Student: What chemical problem does this site pose? The target is a B box-type domain-containing protein from Thermoprotei, possibly just one domain of it, and the binder is a nanobody.

Target: MGLVLCEICERKEAKYTCKFCGRNVCSAHISNGICSICELTLCERCRKYHAVGYCKICGRILCEDCLIQVSLVEYVCVDCHTKYFSKEEKLRALFPKSFKKFSK

Starting nanobody: QVKLQESGGGLVQPGGSLRLSCASSVPISSFFRMGWYRQAPGKQRELVAGITTGGVTNYADSVKGRFTISRDDAKNTVFLQMNSLTTEDTAVYYCNAALVRGGLIYLYWGQGTQVTVSS

The two are predicted to dock like this:
Amino acid sequence: MGLVLCEICERKEAKYTCKFCGRNVCSAHISNGICSICELTLCERCRKYHAVGYCKICGRILCEDCLIQVSLVEYVCVDCHTKYFSKEEKLRALFPKSFKKFSK
Amino acid sequence: QVKLQESGGGLVQPGGSLRLSCASSVPISSFFRMGWYRQAPGKQRELVAGITTGGVTNYADSVKGRFTISRDDAKNTVFLQMNSLTTEDTAVYYCNAALVRGGLIYLYWGQGTQVTVSS
């Protein structure tokens, strides 16, 4: 039975499996169950889940929990939403009226 | 097909300055963000500075006030001006570009340029 090598360095025995992508990796390329490749694509706010979009204001890549949709195709992070949006605008983001909100 | 090429690294004394450049094979306006990351020996790669298409910048706390990121869309190039360098800035510096396509985020990396701050 052959030795399984780390999929990232290809030098050391793969003793761990990334919980996000399933890569078999050595101890040098994993932290808290997340391989070093997936760590680069984690949400830059919470560091817990994969990023699925980005904030149009600050440019951070973020998971769905840290993004707020502010138009049909645009999102901002929760921090930029708090900083730059009025109370009325915050309510509209939580209850988007699809195209109507932005066509008027 | 996207290629990022860093330049401007080298050896510099503490307190000195360097300017890094990252040339892109495609228009940099196609990326929603470009940035610089660094990795010192034995450490994980960390964000240094980022700049969005809209010109919004962000910096790691350790480099604020000393480093400035900028972009020149006509030259397809992103720059990192590094002033007041210390030995703690010694690392390989990587250019990064981020793109959304088909609902997925793609990250592109350059090969890296060495910066060494030594007396």
């Amino acid at each position: 039975m052959g030795l399984v090598l780390c999929e990232i360095c290809e030098r050391k025995e793969a003793k761990y499996t990334c919980k996000f992508c399933g890569r078999n990796v050595c101890s040098a390329h994993i932290s808290n169950g997340i391989c070093s490749i997936c760590e680069l694509t984690l949400c830059e706010r919470c560091r817990k889940y994969h990023a699925v979009g980005y904030c149009k204001i600050c440019g951070r890549i973020l998971c769905e929990d840290c993004l707020i949709q502010v138009s049909l195709v645009e999102y901002v992070c929760v921090d930029c939403h708090t900083k730059y949006f009025s109370k009325e605008e915050k309510l509209r983001a939580l209850f988007p009226k699809s195209f109507k909100k932005f066509s008027k | 097909q996207v290629k990022l090429q860093e330049s401007g690294g080298g050896l510099v004394q503490p307190g000195g300055s360097l300017r890094l450049s990252c040339a892109s094979s495609v228009p940099i306006s196609s990326f929603f963000r470009m940035g610089w990351y660094r990795q010192a020996p034995g450490k994980q790669r960390e964000l240094v500075a980022g700049i969005t298409t809209g010109g919004v910048t962000n910096y790691a706390d350790s480099v604020k006030g000393r480093f400035t990121i900028s972009r020149d869309d006509a030259k397809n190039t992103v720059f990192l001006q590094m002033n007041s360098l210390t030995t703690e800035d010694t690392a390989v510096y990587y250019c990064n570009a981020a793109l959304v396509r088909g609902g997925l985020i793609y990250l592109y990396w350059g090969q890296g340029t060495q910066v060494t701050v030594s007396s």

Tutor: The site mixes greasy side chains with charged ones across helix, strand and loop. A binder must cover the former without stranding the latter away from water. All structures and binding effects here are computed, and none has been tested experimentally. Nanobody numbering is sequential, and the starting design has no reliable predicted pose.

Student: What does N58→Y + A98→L do to the nanobody?

Tutor: It makes binding more likely, by the model, and becomes the running best. A pose emerges in which Y58 in CDR2 lies against target R60 and hydrogen-bonds to it, while L98 in CDR3 meets target I61. Both larger side chains plausibly supply missing surface, though their contributions can't be separated.

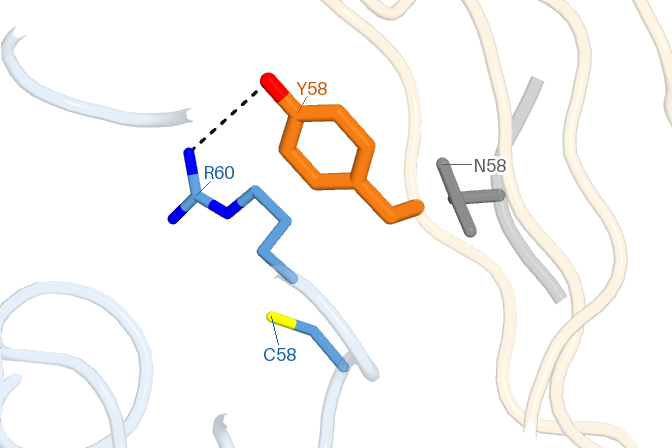
N58→Y near target C58 and R60, with the old side chain gray, the new one orange and target residues blue. Here and below, any dashes link polar atoms that lie close in one sampled model; the text goes by what most predictions agree on, which may be fewer bonds.

Student: And F32→Y + Y58→E + L98→W on top of that?

Tutor: Binding becomes far less likely in the model, with no dependable pose. F32 in CDR1 had rested on target Y54, K56 and G59. Glutamate might seem a match for target R60, but it gives up the ring at 58, and tryptophan may crowd target I61.

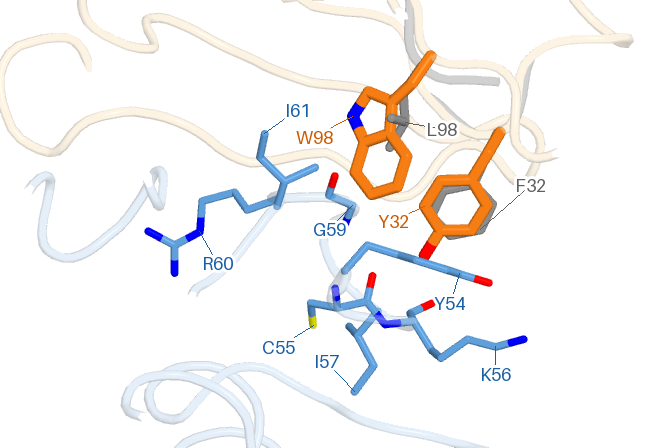
L98→W and F32→Y laid onto the earlier pose, near target Y54, G59 and I61.

Student: What about G103→V + L104→H + I105→F in CDR3?

Tutor: This candidate is more likely to bind, by the model, and is the new running best. I105 touched target G53, Y54 and I61; F105 covers A51, V52, G53 and I61. A flat ring probably suits this stretch, where small side chains leave room. The backbone of binder G102 also gains a hydrogen bond to target Y54. Positions 103 and 104 make no lasting contact before or after, but could influence the loop's shape.

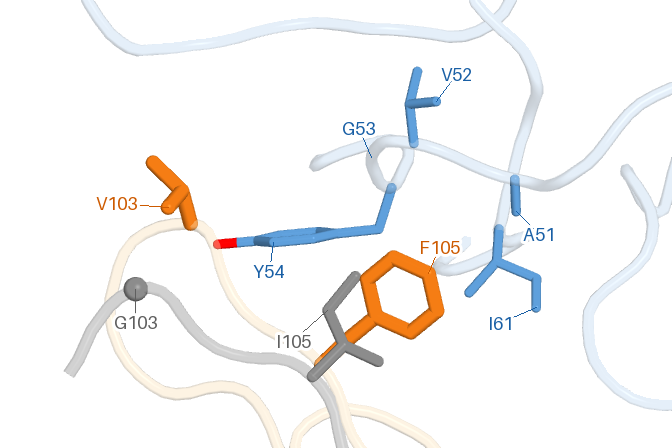
I105→F and G103→V beside target A51, V52, G53, Y54 and I61.

Student: How does F32→H + L98→N fare?

Tutor: The model makes it much less likely to bind and finds no clear pose. Both replacements are more polar, which probably suits neither the ring of target Y54 beside 32 nor target I61 beside 98.

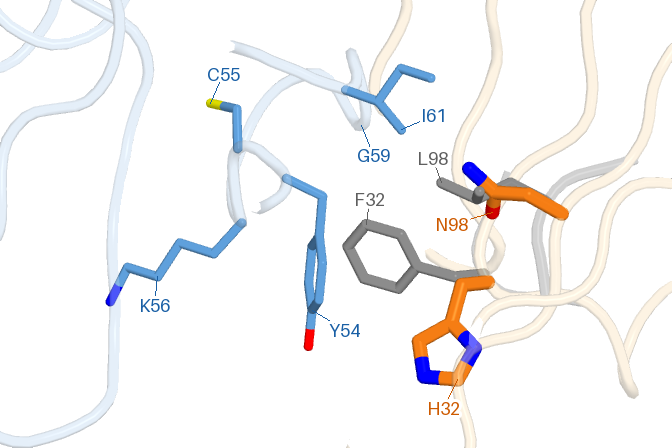
F32→H and L98→N laid onto the earlier pose, near target Y54, G59 and I61.

Student: Take R33→L + T52→V + L98→N.

Tutor: The predicted chance of binding drops sharply, and the pose dissolves. R33 in CDR1 had a salt bridge with target E44 and a hydrogen bond to the backbone of target G59; leucine can make neither. T52 in CDR2 only grazed the target. With L98→N present again, the blame can't be assigned.

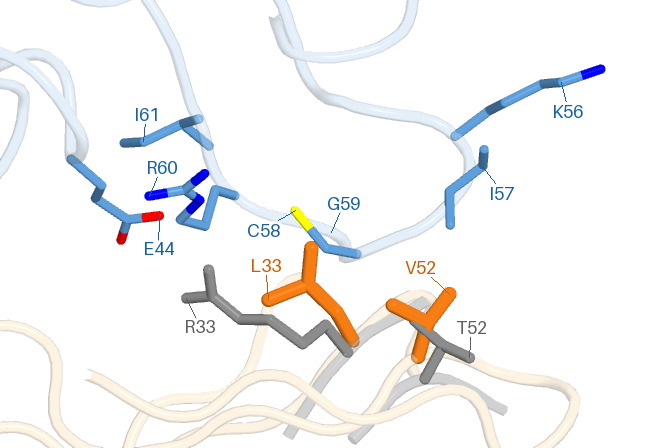
R33→L and T52→V laid onto the earlier pose, near target E44, I57, C58 and G59.

Student: What happens with F32→A + Y58→K + L107→Y?

Tutor: It is far less likely to bind, by the model, and has no settled pose. Alanine removes the ring that lay on target Y54, and lysine may be repelled by target R60. L107 in CDR3 had only brushed target L40 and I61.

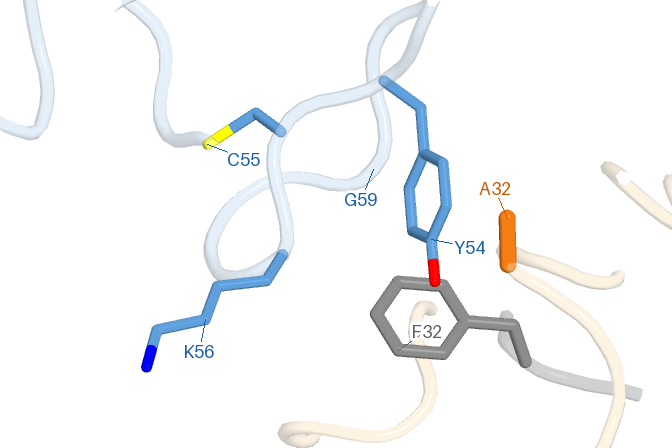
F32→A near target Y54, C55, K56 and G59.

Student: And Y58→F + F105→L + L107→F?

Tutor: Modeled binding is much less likely, with no trustworthy pose. Everything stays hydrophobic, so shape may matter: 105 loses its flat face against the target strand, and 107 grows bulkier. Position 58 also loses its hydroxyl.

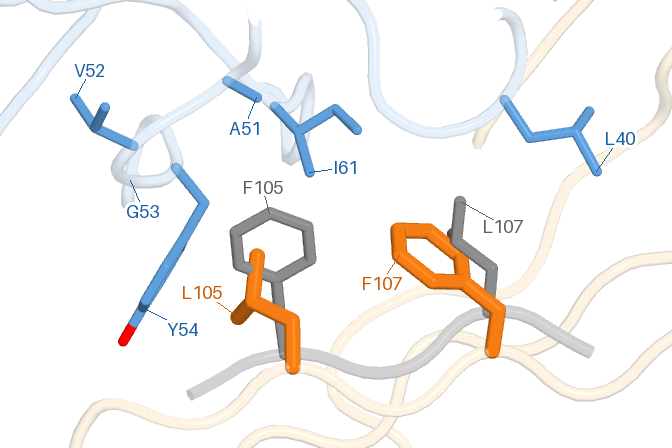
F105→L and L107→F near target L40, A51, V52, G53 and I61.

Student: Suppose we take F32→L + L98→I + L107→M.

Tutor: The model rates it less likely to bind, though a pose remains. L32 keeps target Y54 and G59 but loses K56. I98 still meets target I61, and M107 now rests there too. Reduced coverage at 32 may outweigh that gain.

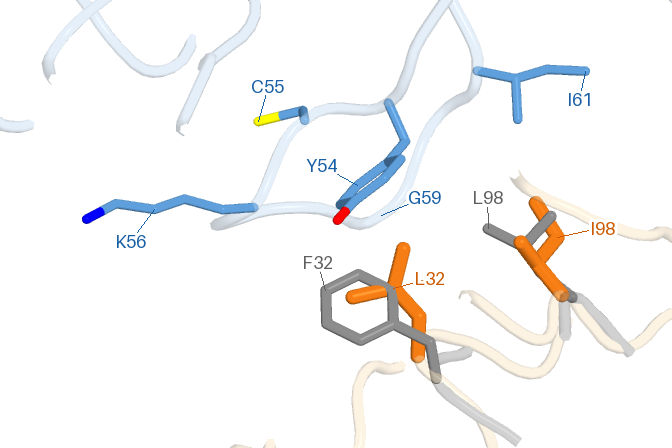
F32→L and L98→I near target Y54, K56, G59 and I61.

Student: What comes of F31→L + N96→F + L107→G?

Tutor: Binding is more likely, by the model, so this becomes the running best. The pose shifts. In CDR3, N96 had no stable contact, whereas F96 presses on target L40, joined by binder L98 and framework Y37. F32 trades target K56 and G59 for I61, and R33 stops lying against G59 but keeps its hydrogen bond. G107 skims target I37, L40 and T41, while 31 in CDR1 stays out of contact. My inference is that the new ring, with room made at 107, lets a hydrophobic cluster close around target L40.

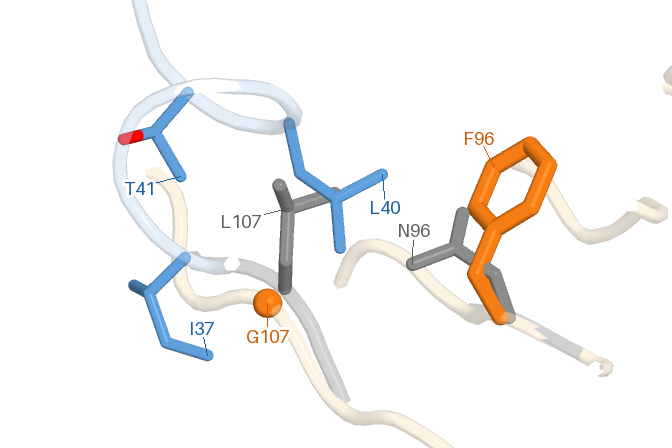
L107→G and N96→F near target I37, L40 and T41, with the old binder laid onto the new pose.

Student: From there, what about F96→N + L98→F + G107→L?

Tutor: That is much less likely to bind in the model, and no firm pose survives. Position 96 loses its ring on target L40, and a ring at 98 evidently doesn't make up for the changes, perhaps because it and L107 crowd the helix.

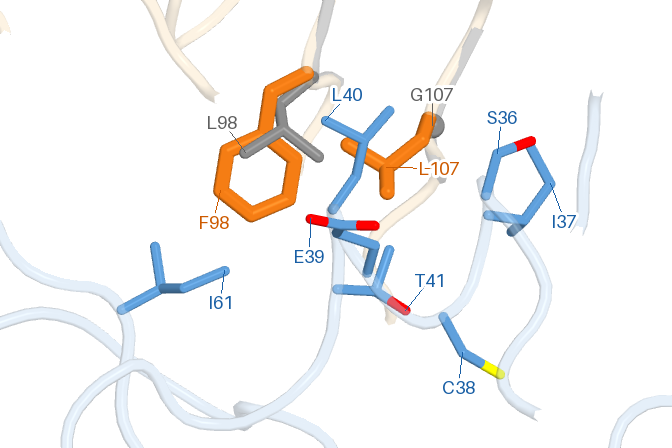
L98→F and G107→L laid onto the earlier pose, near target I37, L40 and T41.

Student: How about F32→M + F105→Y + G107→N?

Tutor: The modeled likelihood of binding falls steeply, leaving no reliable pose. Methionine removes the ring between target Y54 and I61. Tyrosine adds a hydroxyl where F105 met target T41 and the strand, and asparagine adds an amide near target L40. Burying either without a partner could be costly.

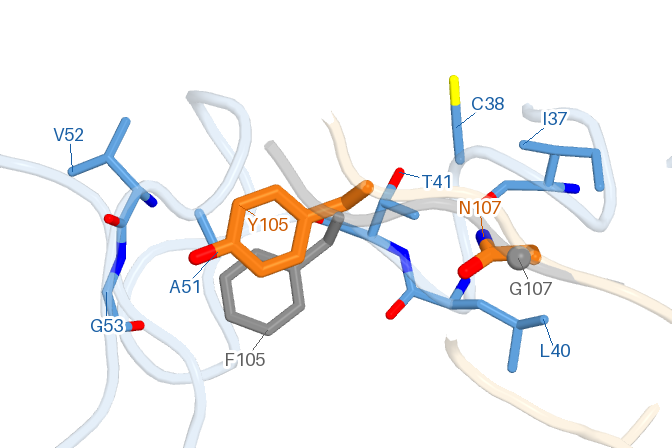
F105→Y and G107→N laid onto the earlier pose, near target L40, T41, A51 and V52.

Student: And F32→G + R33→G + F105→I?

Tutor: By the model, it is far less likely to bind and lacks a clear pose. Two rings go, along with the salt bridge to target E44, and adjacent glycines may loosen CDR1.

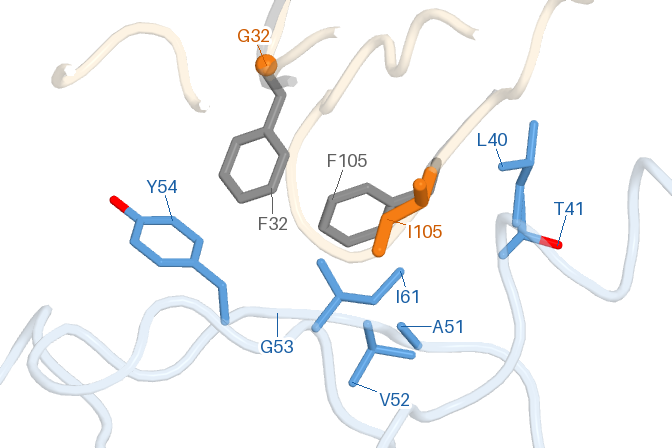
F105→I and F32→G laid onto the earlier pose, near target V52, G53, Y54 and I61.

Student: What does L98→V + Y106→K + G107→L give?

Tutor: A candidate much less likely to bind, by the model, in a shifted pose. V98 loses target L40, and K106 in CDR3 loses tyrosine's light touch on target T41. L107 reaches target L40, T41 and I61, while binder F32 and R33 settle against target G59. However, F96 leaves target L40, F32 leaves I61 and V103 leaves V52. The new contacts seem to come at the cluster's expense.

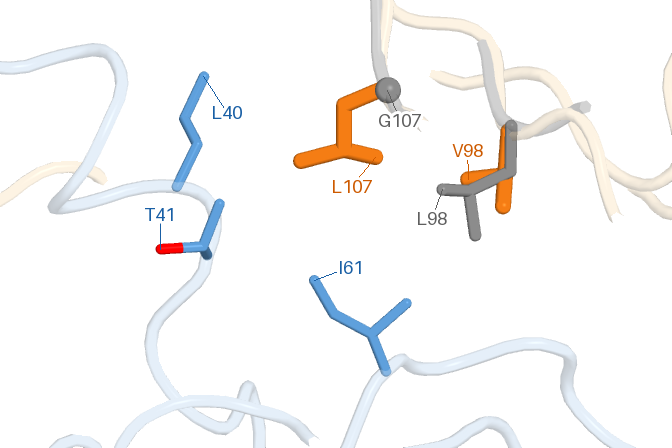
G107→L and L98→V near target L40, T41 and I61, with the old binder laid onto the new pose.

Student: Consider F32→Y + F96→Y + G107→L.

Tutor: Predicted binding is less likely. Both tyrosines keep their predecessors' contacts, and Y32 adds a hydrogen bond to the backbone of target G59. L107 rests on target I37 and L40, and the binder's framework gains contacts with target S27, A28 and I30. Yet L98 loses target L40, F105 loses T41, and framework W109 loses its hydrogen bond to the backbone of target S36. Leucine at 107 may be displacing its neighbors.

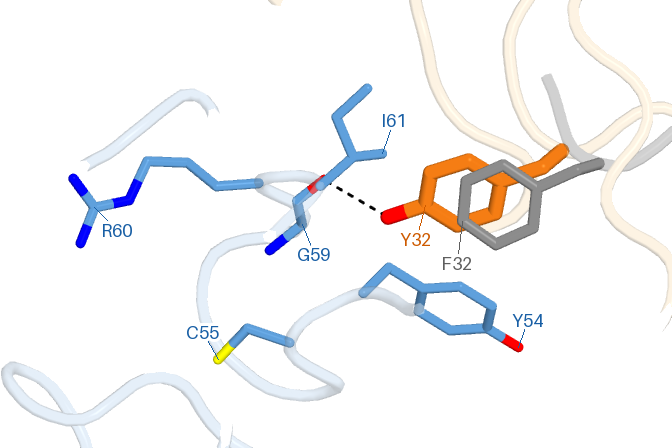
F32→Y near target Y54, G59 and I61.

Student: What of F32→A + L98→Q + G107→S?

Tutor: The model puts binding as far less likely and offers no dependable pose. Alanine probably can't span target Y54 and I61, while glutamine and serine bring polar groups toward the greasy target L40.

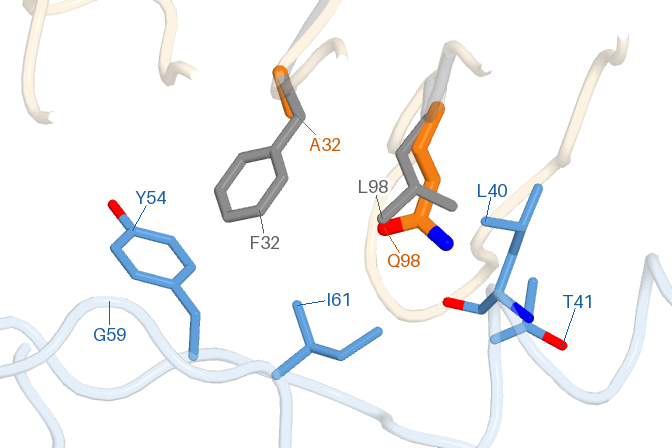
L98→Q and F32→A laid onto the earlier pose, near target L40, Y54 and I61.

Student: And F32→Y + L98→I + F105→N?

Tutor: It too is much less likely to bind, by the model, without a defined pose. Y32 and I98 have each appeared in candidates that kept one, so I suspect the small, polar N105, which replaces a broad contact with the target strand. Nothing isolates it, though.

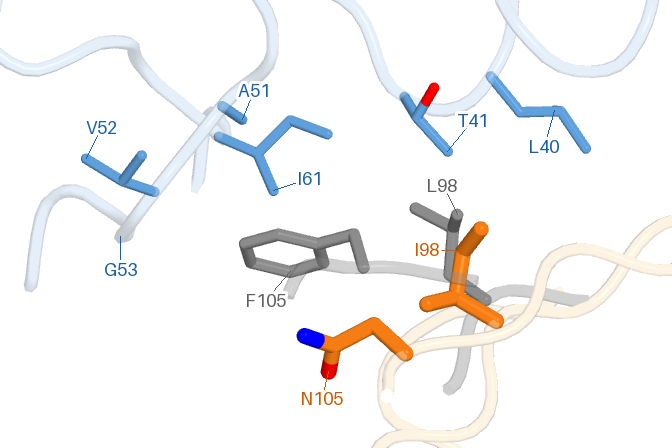
F105→N and L98→I laid onto the earlier pose, near target L40, A51, V52 and I61.

Student: How does F32→M + R33→Q do?

Tutor: Its modeled prospects of binding are far lower, and the pose is lost. Glutamine can hydrogen-bond but has no charge to pair with target E44, and the ring on target Y54 goes at the same time.

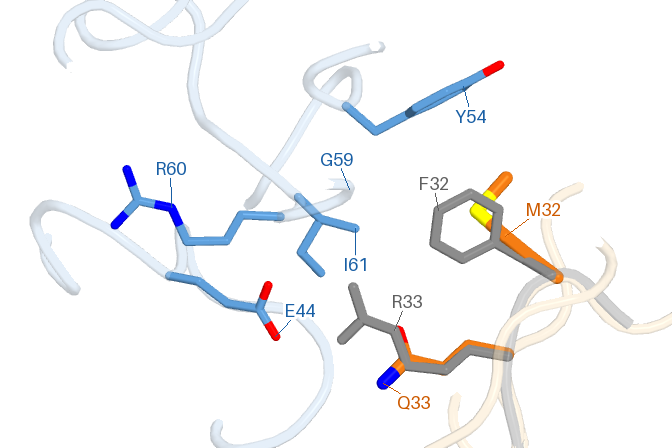
R33→Q and F32→M laid onto the earlier pose, near target E44, Y54, G59 and I61.

Student: What about V103→A + F105→W?

Tutor: It is less likely to bind, by the model. A103 loses target V52. W105 keeps target A51, V52 and I61 but loses T41 and G53, so the larger ring may sit less snugly. Binder W109 also loses a hydrogen bond to target S36. There are gains, apparently insufficient: binder R33 touches target I61, and target E39 gets a salt bridge from framework R45 and a backbone hydrogen bond from Y37.

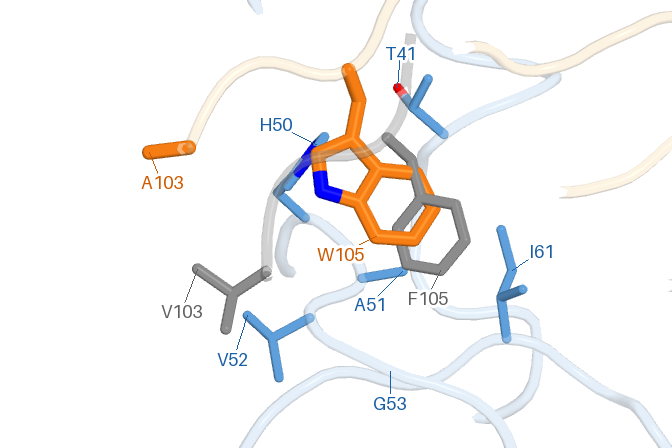
F105→W and V103→A near target T41, A51, V52, G53 and I61.

Student: And R33→K + F105→Y + Y108→L?

Tutor: The model finds binding far less likely, with no convincing pose. Lysine keeps the charge but may not reach target E44 and the G59 backbone together, as arginine's forked tip can. Y105 again brings a hydroxyl to a largely nonpolar patch, and Y108 in CDR3 had only grazed target L40. The causes remain entangled.

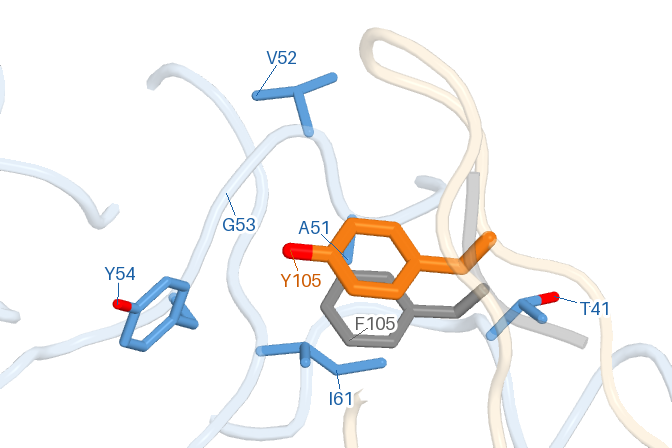
F105→Y near target T41, A51, V52, G53 and I61.

Student: Which design is best overall?

Tutor: The one carrying N58→Y + A98→L, then G103→V + L104→H + I105→F, then F31→L + N96→F + L107→G. By the model it is far more likely to bind than the start, although its interface is predicted with only moderate confidence.

Final nanobody: QVKLQESGGGLVQPGGSLRLSCASSVPISSLFRMGWYRQAPGKQRELVAGITTGGVTYYADSVKGRFTISRDDAKNTVFLQMNSLTTEDTAVYYCFALLVRGVHFYGYWGQGTQVTVSS

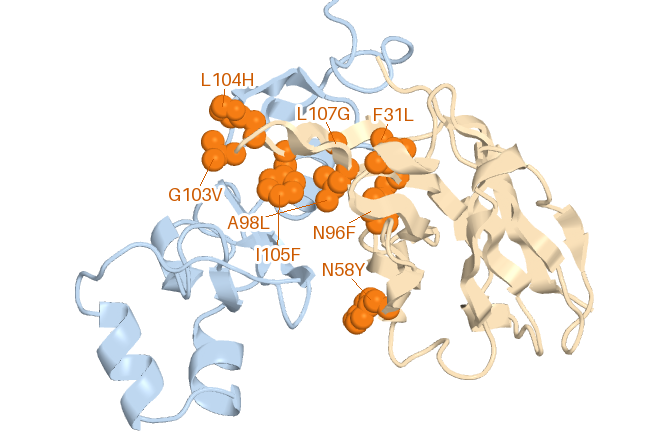
The whole final complex, with the target pale blue, the binder pale orange and side chains that differ from the start as orange spheres.

Student: So what does this target want from a binder?

Tutor: The predictions favor hydrophobic cover over two patches. Target L40 takes binder F96 and L98, with framework Y37 and W109, and glycine at 107 seems to leave them room. The target's strands take phenylalanine at 105 across A51, V52, G53 and I61, valine at 103 on V52, and phenylalanine at 32 on Y54 and I61.

For polar anchors, they favor arginine at binder 33, linking target E44 and the G59 backbone. The framework adds hydrogen bonds from W109 to target S36, R45 to the target A28 backbone, and Q111 to target R11. Binder Y58 is retained but is not among the final contacts.

They disfavor replacing R33, changing the rings at 32 and 105, putting polar or aromatic side chains at 98, and refilling 107. Since these mutations came in groups, each preference is an inference, and extra contacts elsewhere do not appear to repay disturbing this core.